The starting design is a 93-residue minibinder, modelled against a SnoaL-like domain-containing protein from Zygosaccharomyces.

Target sequence: MSFPINLPFLSDREAIEDVIYRCMLSVDAADEKLFDSSLLPNATIEFNGSEVSGIQNIRRALFEKISKLDCTHHVSNIRINSSGNTASVTASVLAQHYREGEGNISNTQSLLSGGLNFFEVAKDDIDDLWRVKSWKVKTIWSEGDPTIVS

Starting design: GEEEELLEKFLESYGISDDSEDEKAKELPKSLIELYKEYKDADAEEFLKAVKEEYEEEIKEVLGDEDEADEVFFIFLNSLFYFIMALKRKRKQ

The predicted pose of the binder on its target:
Amino acid sequence: MSFPINLPFLSDREAIEDVIYRCMLSVDAADEKLFDSSLLPNATIEFNGSEVSGIQNIRRALFEKISKLDCTHHVSNIRINSSGNTASVTASVLAQHYREGEGNISNTQSLLSGGLNFFEVAKDDIDDLWRVKSWKVKTIWSEGDPTIVS
Amino acid sequence: GEEEELLEKFLESYGISDDSEDEKAKELPKSLIELYKEYKDADAEEFLKAVKEEYEEEIKEVLGDEDEADEVFFIFLNSLFYFIMALKRKRKQ
């Protein structure tokens, strides 16, 4: 599944919000090109105290693992503090996960999680597309079978 | 207790067990369980930070793969985080 990377007629704040949505939709749809468009080459992701740096490392450690699941990530409560070509973004993310192919099967196991997400984003000089510099996830709660995301 | 036994089985699923032929790897399950007992009432993130600070290199050696050691360790820590959250959630059921 592939989504358009560039959307026309976005204000600066809409474009900042869009990079957050590109992150989530890329994983949900297993869209590698959308994923690559969302992060700077040297981006970092920190999950609850563990960290990985570099877009290729993040692709292997996160994208390839999570995008195989039947999952959706739902972002809300987006607040943007922007200055020039950078911004800090905070949001809530609710995510449901099923093992690959099990999203339409009754009585199967799932993992539901809710957390706070913190992004530092920048407009890339190369193509004026906003991309993530750093992404921190602090999971507040989870319910279900944790081995699903193992 | 029961939580420590569940954690031991979780570690075994990653190859972290006391029946390893590597002497340093044989002690790792015991060390991690003792660390968990120390951090039992702390947030799961605090426990993960302690695991990373004290045992990152030992765990990476057990998990293997020089070229992807950092990524495999990240996956391990993330999985451990959710496992600890599940243990804490069940304490009052």

The binder sits mainly on its fourth helix. Its Phe74 lies against the target's strand residues around Phe47, its Tyr82 meets the target near Pro146, and its Glu71 and Arg89 form salt bridges with the target's Arg60 and Glu143. From the third helix, Glu45 pairs with the target's Lys138. Every structure and change in binding here is a computed prediction, not a measurement. Substitutions are always in the binder, and each design is built from and compared with the best so far, the incumbent.

In the binder, Glu45 pairs with the target's Lys138, Phe74 covers the target's patch around Phe47, Phe81 touches its Asn48 and Thr139, and Met85 its Trp141. Is E45K/F74Y/F81Y/M85Q bad news for binding? Yes, the prediction is far worse, and the design has no reliable pose. Facing a lysine with another lysine and making nonpolar contacts more polar could both hurt, but no single substitution can be blamed.

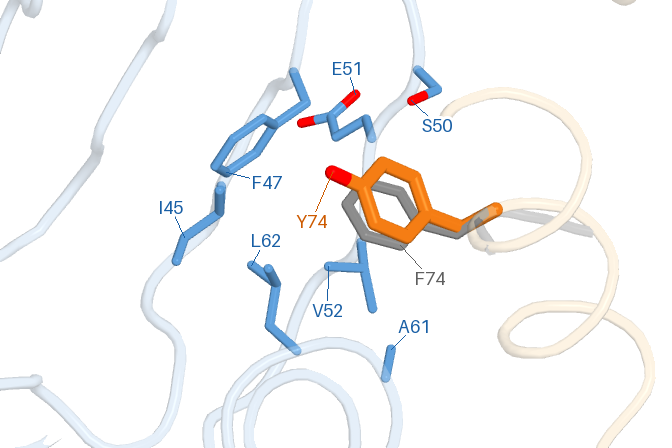
F74Y, overlaid on the starting pose, with the old side chain gray, the new one orange and target residues, including Phe47, Val52 and Ala61, blue. Only one of the repeated predictions is pictured each time, with dashes for its possible hydrogen bonds; the description keeps to bonds found in a majority of the models.

Leu48, on the binder's third helix, only grazes the target's Asn48. Does L48T weaken binding? No, predicted binding looks unaffected. The threonine makes a hydrogen bond to the backbone of the target's Asn48, but an exposed bond may gain little over one made with water. The starting design stays.

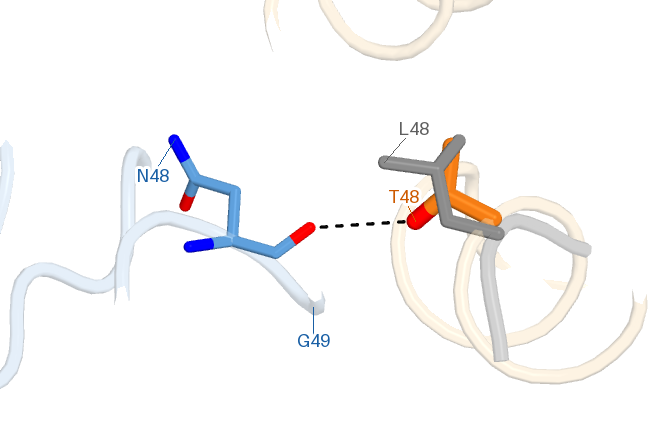
L48T beside the target's Asn48 and Gly49.

The binder's Tyr82 rests against the target's Leu111, Ser142, Pro146 and Val149. Which binds more strongly, Y82F or the incumbent? The variant is predicted to be stronger and becomes the incumbent. Phenylalanine keeps those contacts and adds the target's Phe47. These surroundings are largely nonpolar, so they probably suit a ring with no hydroxyl to bury.

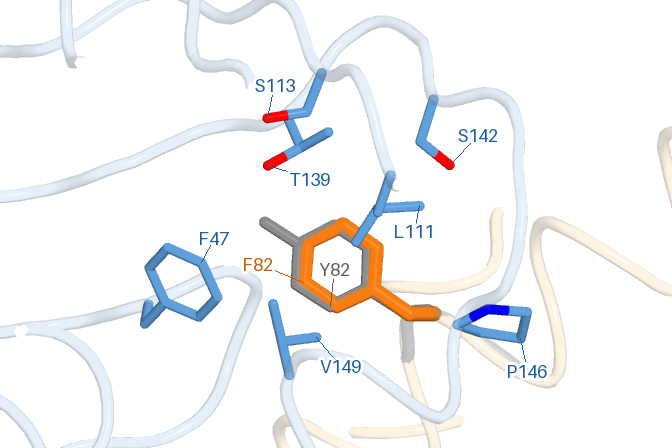
Y82F among the target's Phe47, Leu111, Ser142, Pro146 and Val149.

Next door on the fourth helix, Phe81 lies against the target's Asn48 and Thr139. Is F81N bad news? It is predicted to be neither good nor bad, so Phe81 stays. The asparagine touches the target's Phe47 and Asn48 and lets go of Thr139. An aromatic ring seems optional at this partly polar spot.

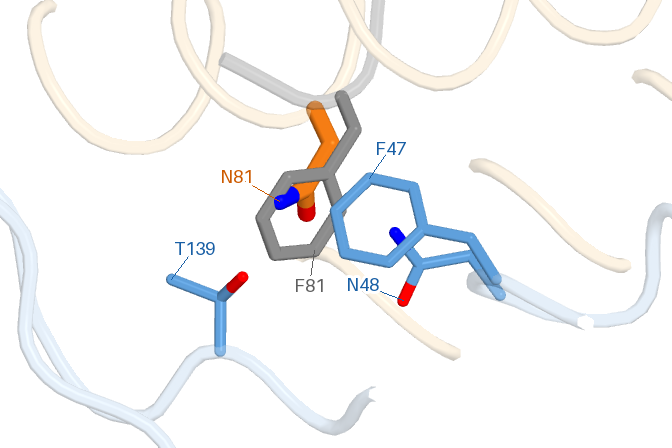
F81N with the target's Phe47, Asn48 and Thr139.

The binder's Lys52 skims the target's Gly49 and Glu51, while Phe74, Phe81 and Phe82 lie against the target around Phe47, Asn48 and Pro146, respectively. Does K52R/F74W/F81Y/F82Y weaken binding? Yes, predicted binding falls sharply, with no dependable pose. The design undoes Y82F and enlarges the other two rings as well, so crowding is plausible, though the effects cannot be separated.

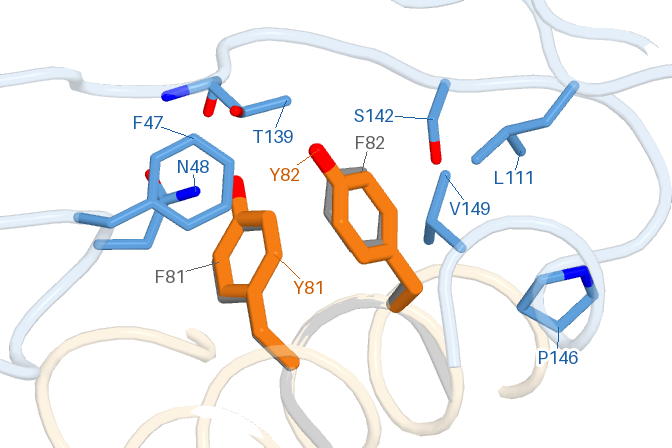
F82Y and F81Y, overlaid on the incumbent's pose, near the target's Phe47, Asn48, Thr139 and Pro146.

The binder's Leu48 still makes only glancing contact with the target's Asn48. How does L48K rank against the incumbent? The incumbent is predicted to bind more strongly. The lysine forms hydrogen bonds with the target's Ser50 and the backbone of its Phe47 and Asn48, but the binder's Ile75 and Leu77 lose contact with the target's Ala61 and Ser50. Fitting in a long, charged side chain may disturb packing that is worth more than the new bonds.

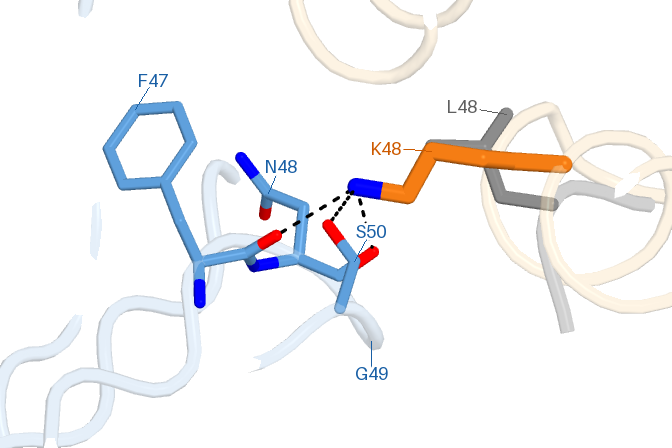
L48K beside the target's Phe47, Asn48, Gly49 and Ser50.

Phe83, on the binder's fourth helix, just brushes the target's Pro146. Is F83L bad news for binding? No, the prediction is about the same. Leucine brushes the proline too, which suggests that this position contributes little to the interface. The incumbent stands.

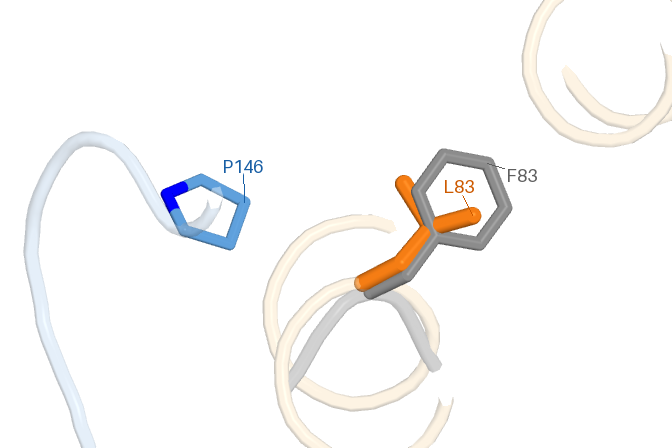
F83L near the target's Pro146.

The binder's Phe74 spreads across the target's Phe47, Ser50, Glu51, Val52 and Ala61. Does F74D weaken binding? Yes, the predicted loss is large, and no trustworthy pose emerges. Aspartate would put a charge on a mostly nonpolar patch, close to the like charge of the target's Glu51, which probably explains the result.

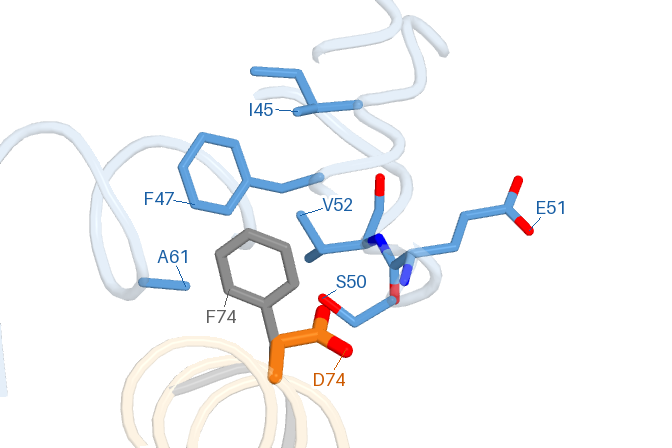
F74D, overlaid on the incumbent's pose, among the target's Phe47, Glu51, Val52 and Ala61.

Take the same Phe74, on the same patch of the target. Which binds more strongly, F74V or the incumbent? Neither, as they look equivalent in the prediction. Valine keeps the target's Phe47, Val52 and Ala61 while giving up Ser50 and Glu51, and the binder's Asn78 gains a hydrogen bond to the target's Asn48. Set beside aspartate, this suggests that nonpolar character matters more here than a ring. Phe74 is retained.

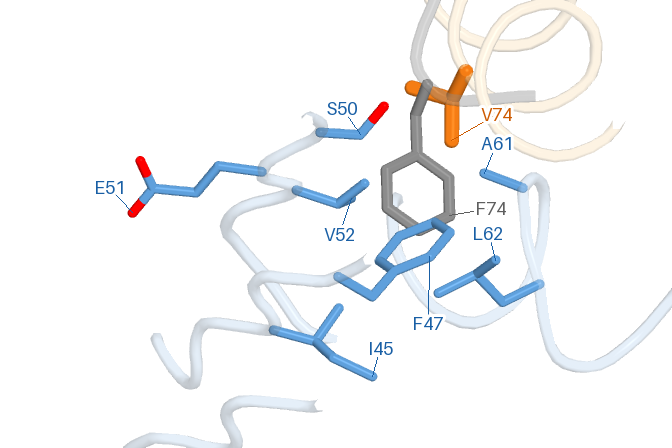
F74V against the target's Phe47, Val52 and Ala61.

The binder's Phe81 still sits against the target's Asn48 and Thr139. Is F81W bad news? Yes, it is predicted to be much worse, and its placement on the target is uncertain. Since the smaller asparagine is tolerated, the likely trouble is too little room for tryptophan's double ring.

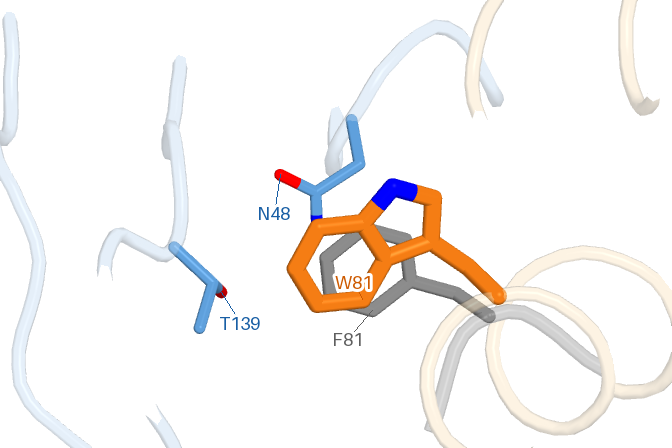
F81W beside the target's Asn48 and Thr139.

Glu68, in the binder's loop before the fourth helix, forms a salt bridge with the target's Arg60. Does E68N weaken binding? No, it is predicted to strengthen it, and the design becomes the incumbent. The asparagine has no lasting target contact. Elsewhere, the binder's Lys52 pairs with the target's Glu51, and Phe74 gains contact with the target's Ile45 and a backbone hydrogen bond to its Ser50, while the binder's Asn78 and Phe82 leave the target's Phe47. Releasing the loop may let the binder settle differently, though the contacts give no clear explanation.

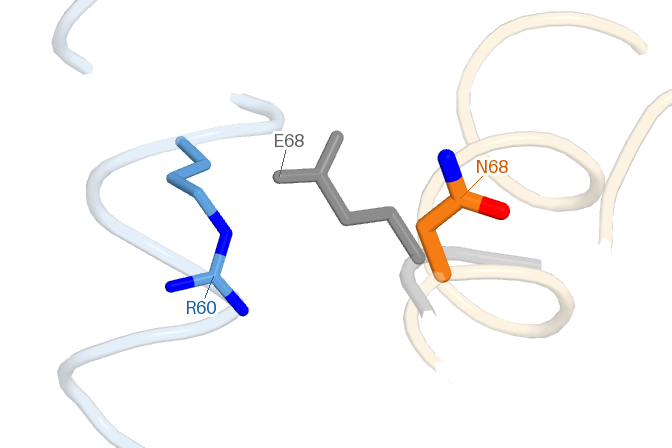
E68N near the target's Arg60.

Consider again the binder's Phe81, next to the target's Asn48 and Thr139. How does F81K rank against the incumbent? The incumbent is predicted to be far stronger, and the variant finds no convincing pose. Lysine is long and would bring a positive charge near the target's Lys138. Together with asparagine and tryptophan, it suggests a site for neutral side chains no larger than phenylalanine.

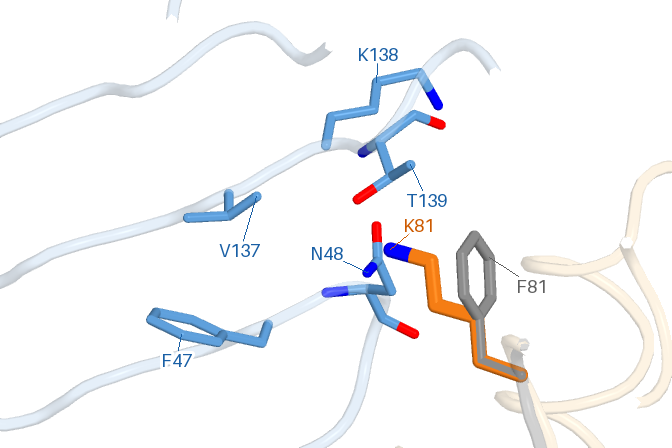
F81K, overlaid on the incumbent's pose, near the target's Asn48, Lys138 and Thr139.

Glu71, on the binder's fourth helix, touches the target's Ala61 and forms a salt bridge with its Arg60. Is E71A bad news for binding? No, it is very good news in the prediction, and this design takes over as incumbent. Alanine nestles against Asn57, Arg60 and Ala61 on the target's helix. The Lys52 salt bridge and Phe74 backbone hydrogen bond that came with E68N disappear. A small, helix-favoring residue probably lets the two helices fit together more comfortably, outweighing the lost charge pair.

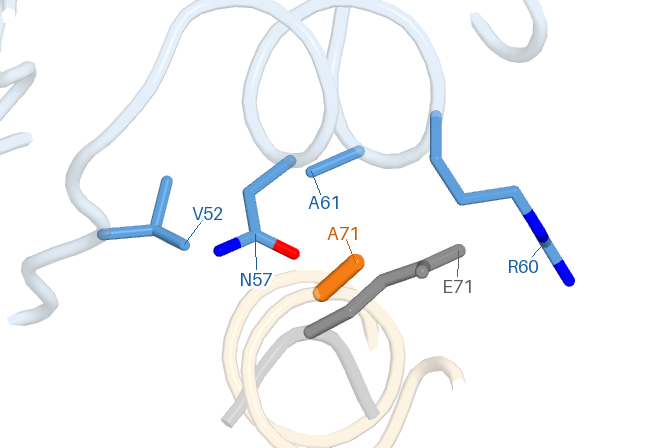
E71A with the target's Val52, Asn57, Arg60 and Ala61.

Glu5 and Glu12, on the binder's first helix, have no steady contact with the target, while Leu48 and Val72 only graze the target's Asn48 and Arg60, respectively. Does E5K/E12K/L48I/V72D weaken binding? No, predicted binding improves, and all four substitutions are carried forward. The new lysines stay clear of the target, and the binder's Ile48 and Lys49 rest on the target's Gly49. Around the target's Arg60, the binder's Asp72 and Asp65 form salt bridges and Asn68 makes contact. Better packing and better-placed charges may both help, but no one substitution can take the credit.

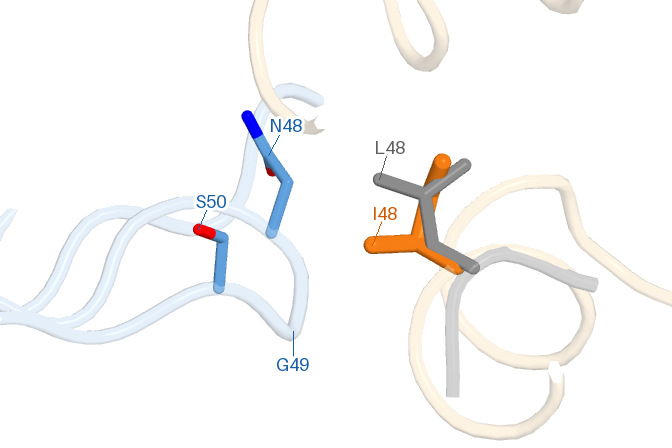
L48I beside the target's Asn48, Gly49 and Ser50.

The binder's Ile48 now lies against the target's Gly49. Which binds more strongly, I48Y or the incumbent? The prediction favors the incumbent. Tyrosine only skims the target's Asn48, and the binder's Glu45 and Lys49 lose their packing against that loop of the target. As with lysine at this position, a longer side chain seems to disrupt the fit nearby.

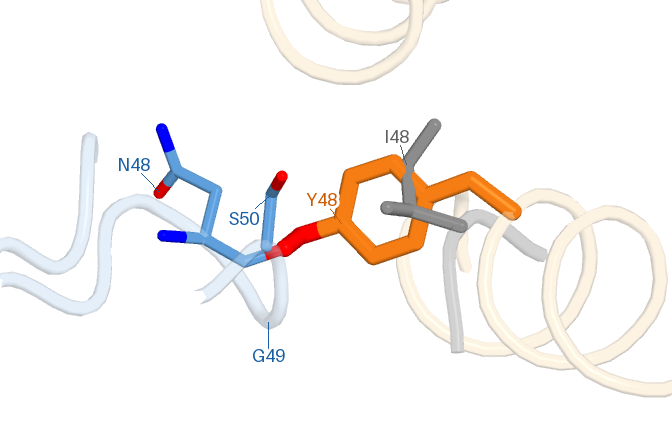
I48Y near the target's Asn48, Gly49 and Ser50.

Phe10, on the binder's first helix, lightly touches the target's terminal Ser150. Is F10Y bad news? It is predicted to be neither good nor bad, and the incumbent stays. Tyrosine makes the same faint contact, while the binder's Ser79 loses its own contact with that serine. This edge of the interface appears to matter little.

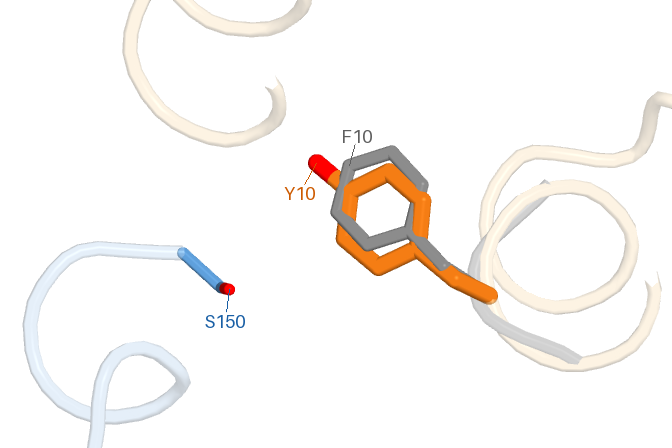
F10Y near the target's Ser150.

The best design overall carries E5K/E12K/L48I/E68N/E71A/V72D/Y82F. It has a confidently modelled interface and is predicted to bind far better than the starting design.

Final design: GEEEKLLEKFLKSYGISDDSEDEKAKELPKSLIELYKEYKDADAEEFIKAVKEEYEEEIKEVLGDEDNADADFFIFLNSLFFFIMALKRKRKQ

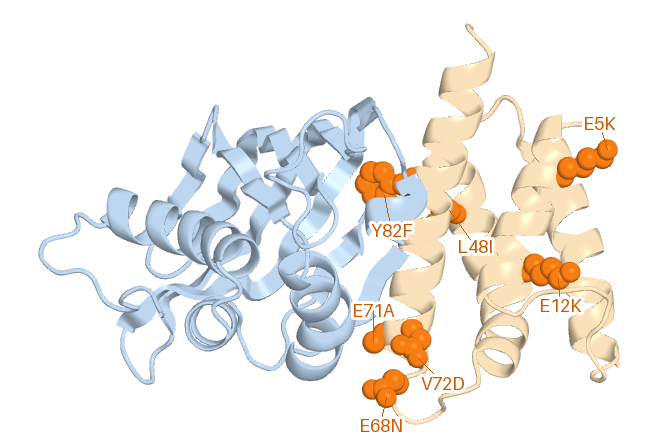
The final complex, with the target pale blue, the binder pale orange and the side chains that differ from the start shown as orange spheres.

For this target, the predictions favor a binder whose fourth helix carries the interface with well-fitted nonpolar side chains. Binder position 74 needs a hydrophobic residue over the target's Phe47, Val52 and Ala61, where phenylalanine or valine serves and aspartate does not. Position 82, which ends up against the target's Thr139, Ser142 and Val149, does better with phenylalanine than tyrosine. Position 81 accepts phenylalanine or asparagine, but tryptophan and lysine should be avoided. On the third helix, position 48 suits a compact residue such as isoleucine, leucine or threonine beside the target's Asn48 and Gly49, rather than lysine or tyrosine.

Near the target's Arg60, the predictions favor alanine at binder position 71 and asparagine at 68 over glutamates. The best design pairs that arginine with Asp65 and Asp72 instead, although their separate worth is untested. It also keeps the binder's Glu45 and Arg89 paired with the target's Lys138 and Glu143, and Met85 on the target's Trp141, none of which is tested alone. Avoid adding bulk or charge at the snug positions, and do not assume that a hydrogen bond or salt bridge improves predicted binding merely because it forms.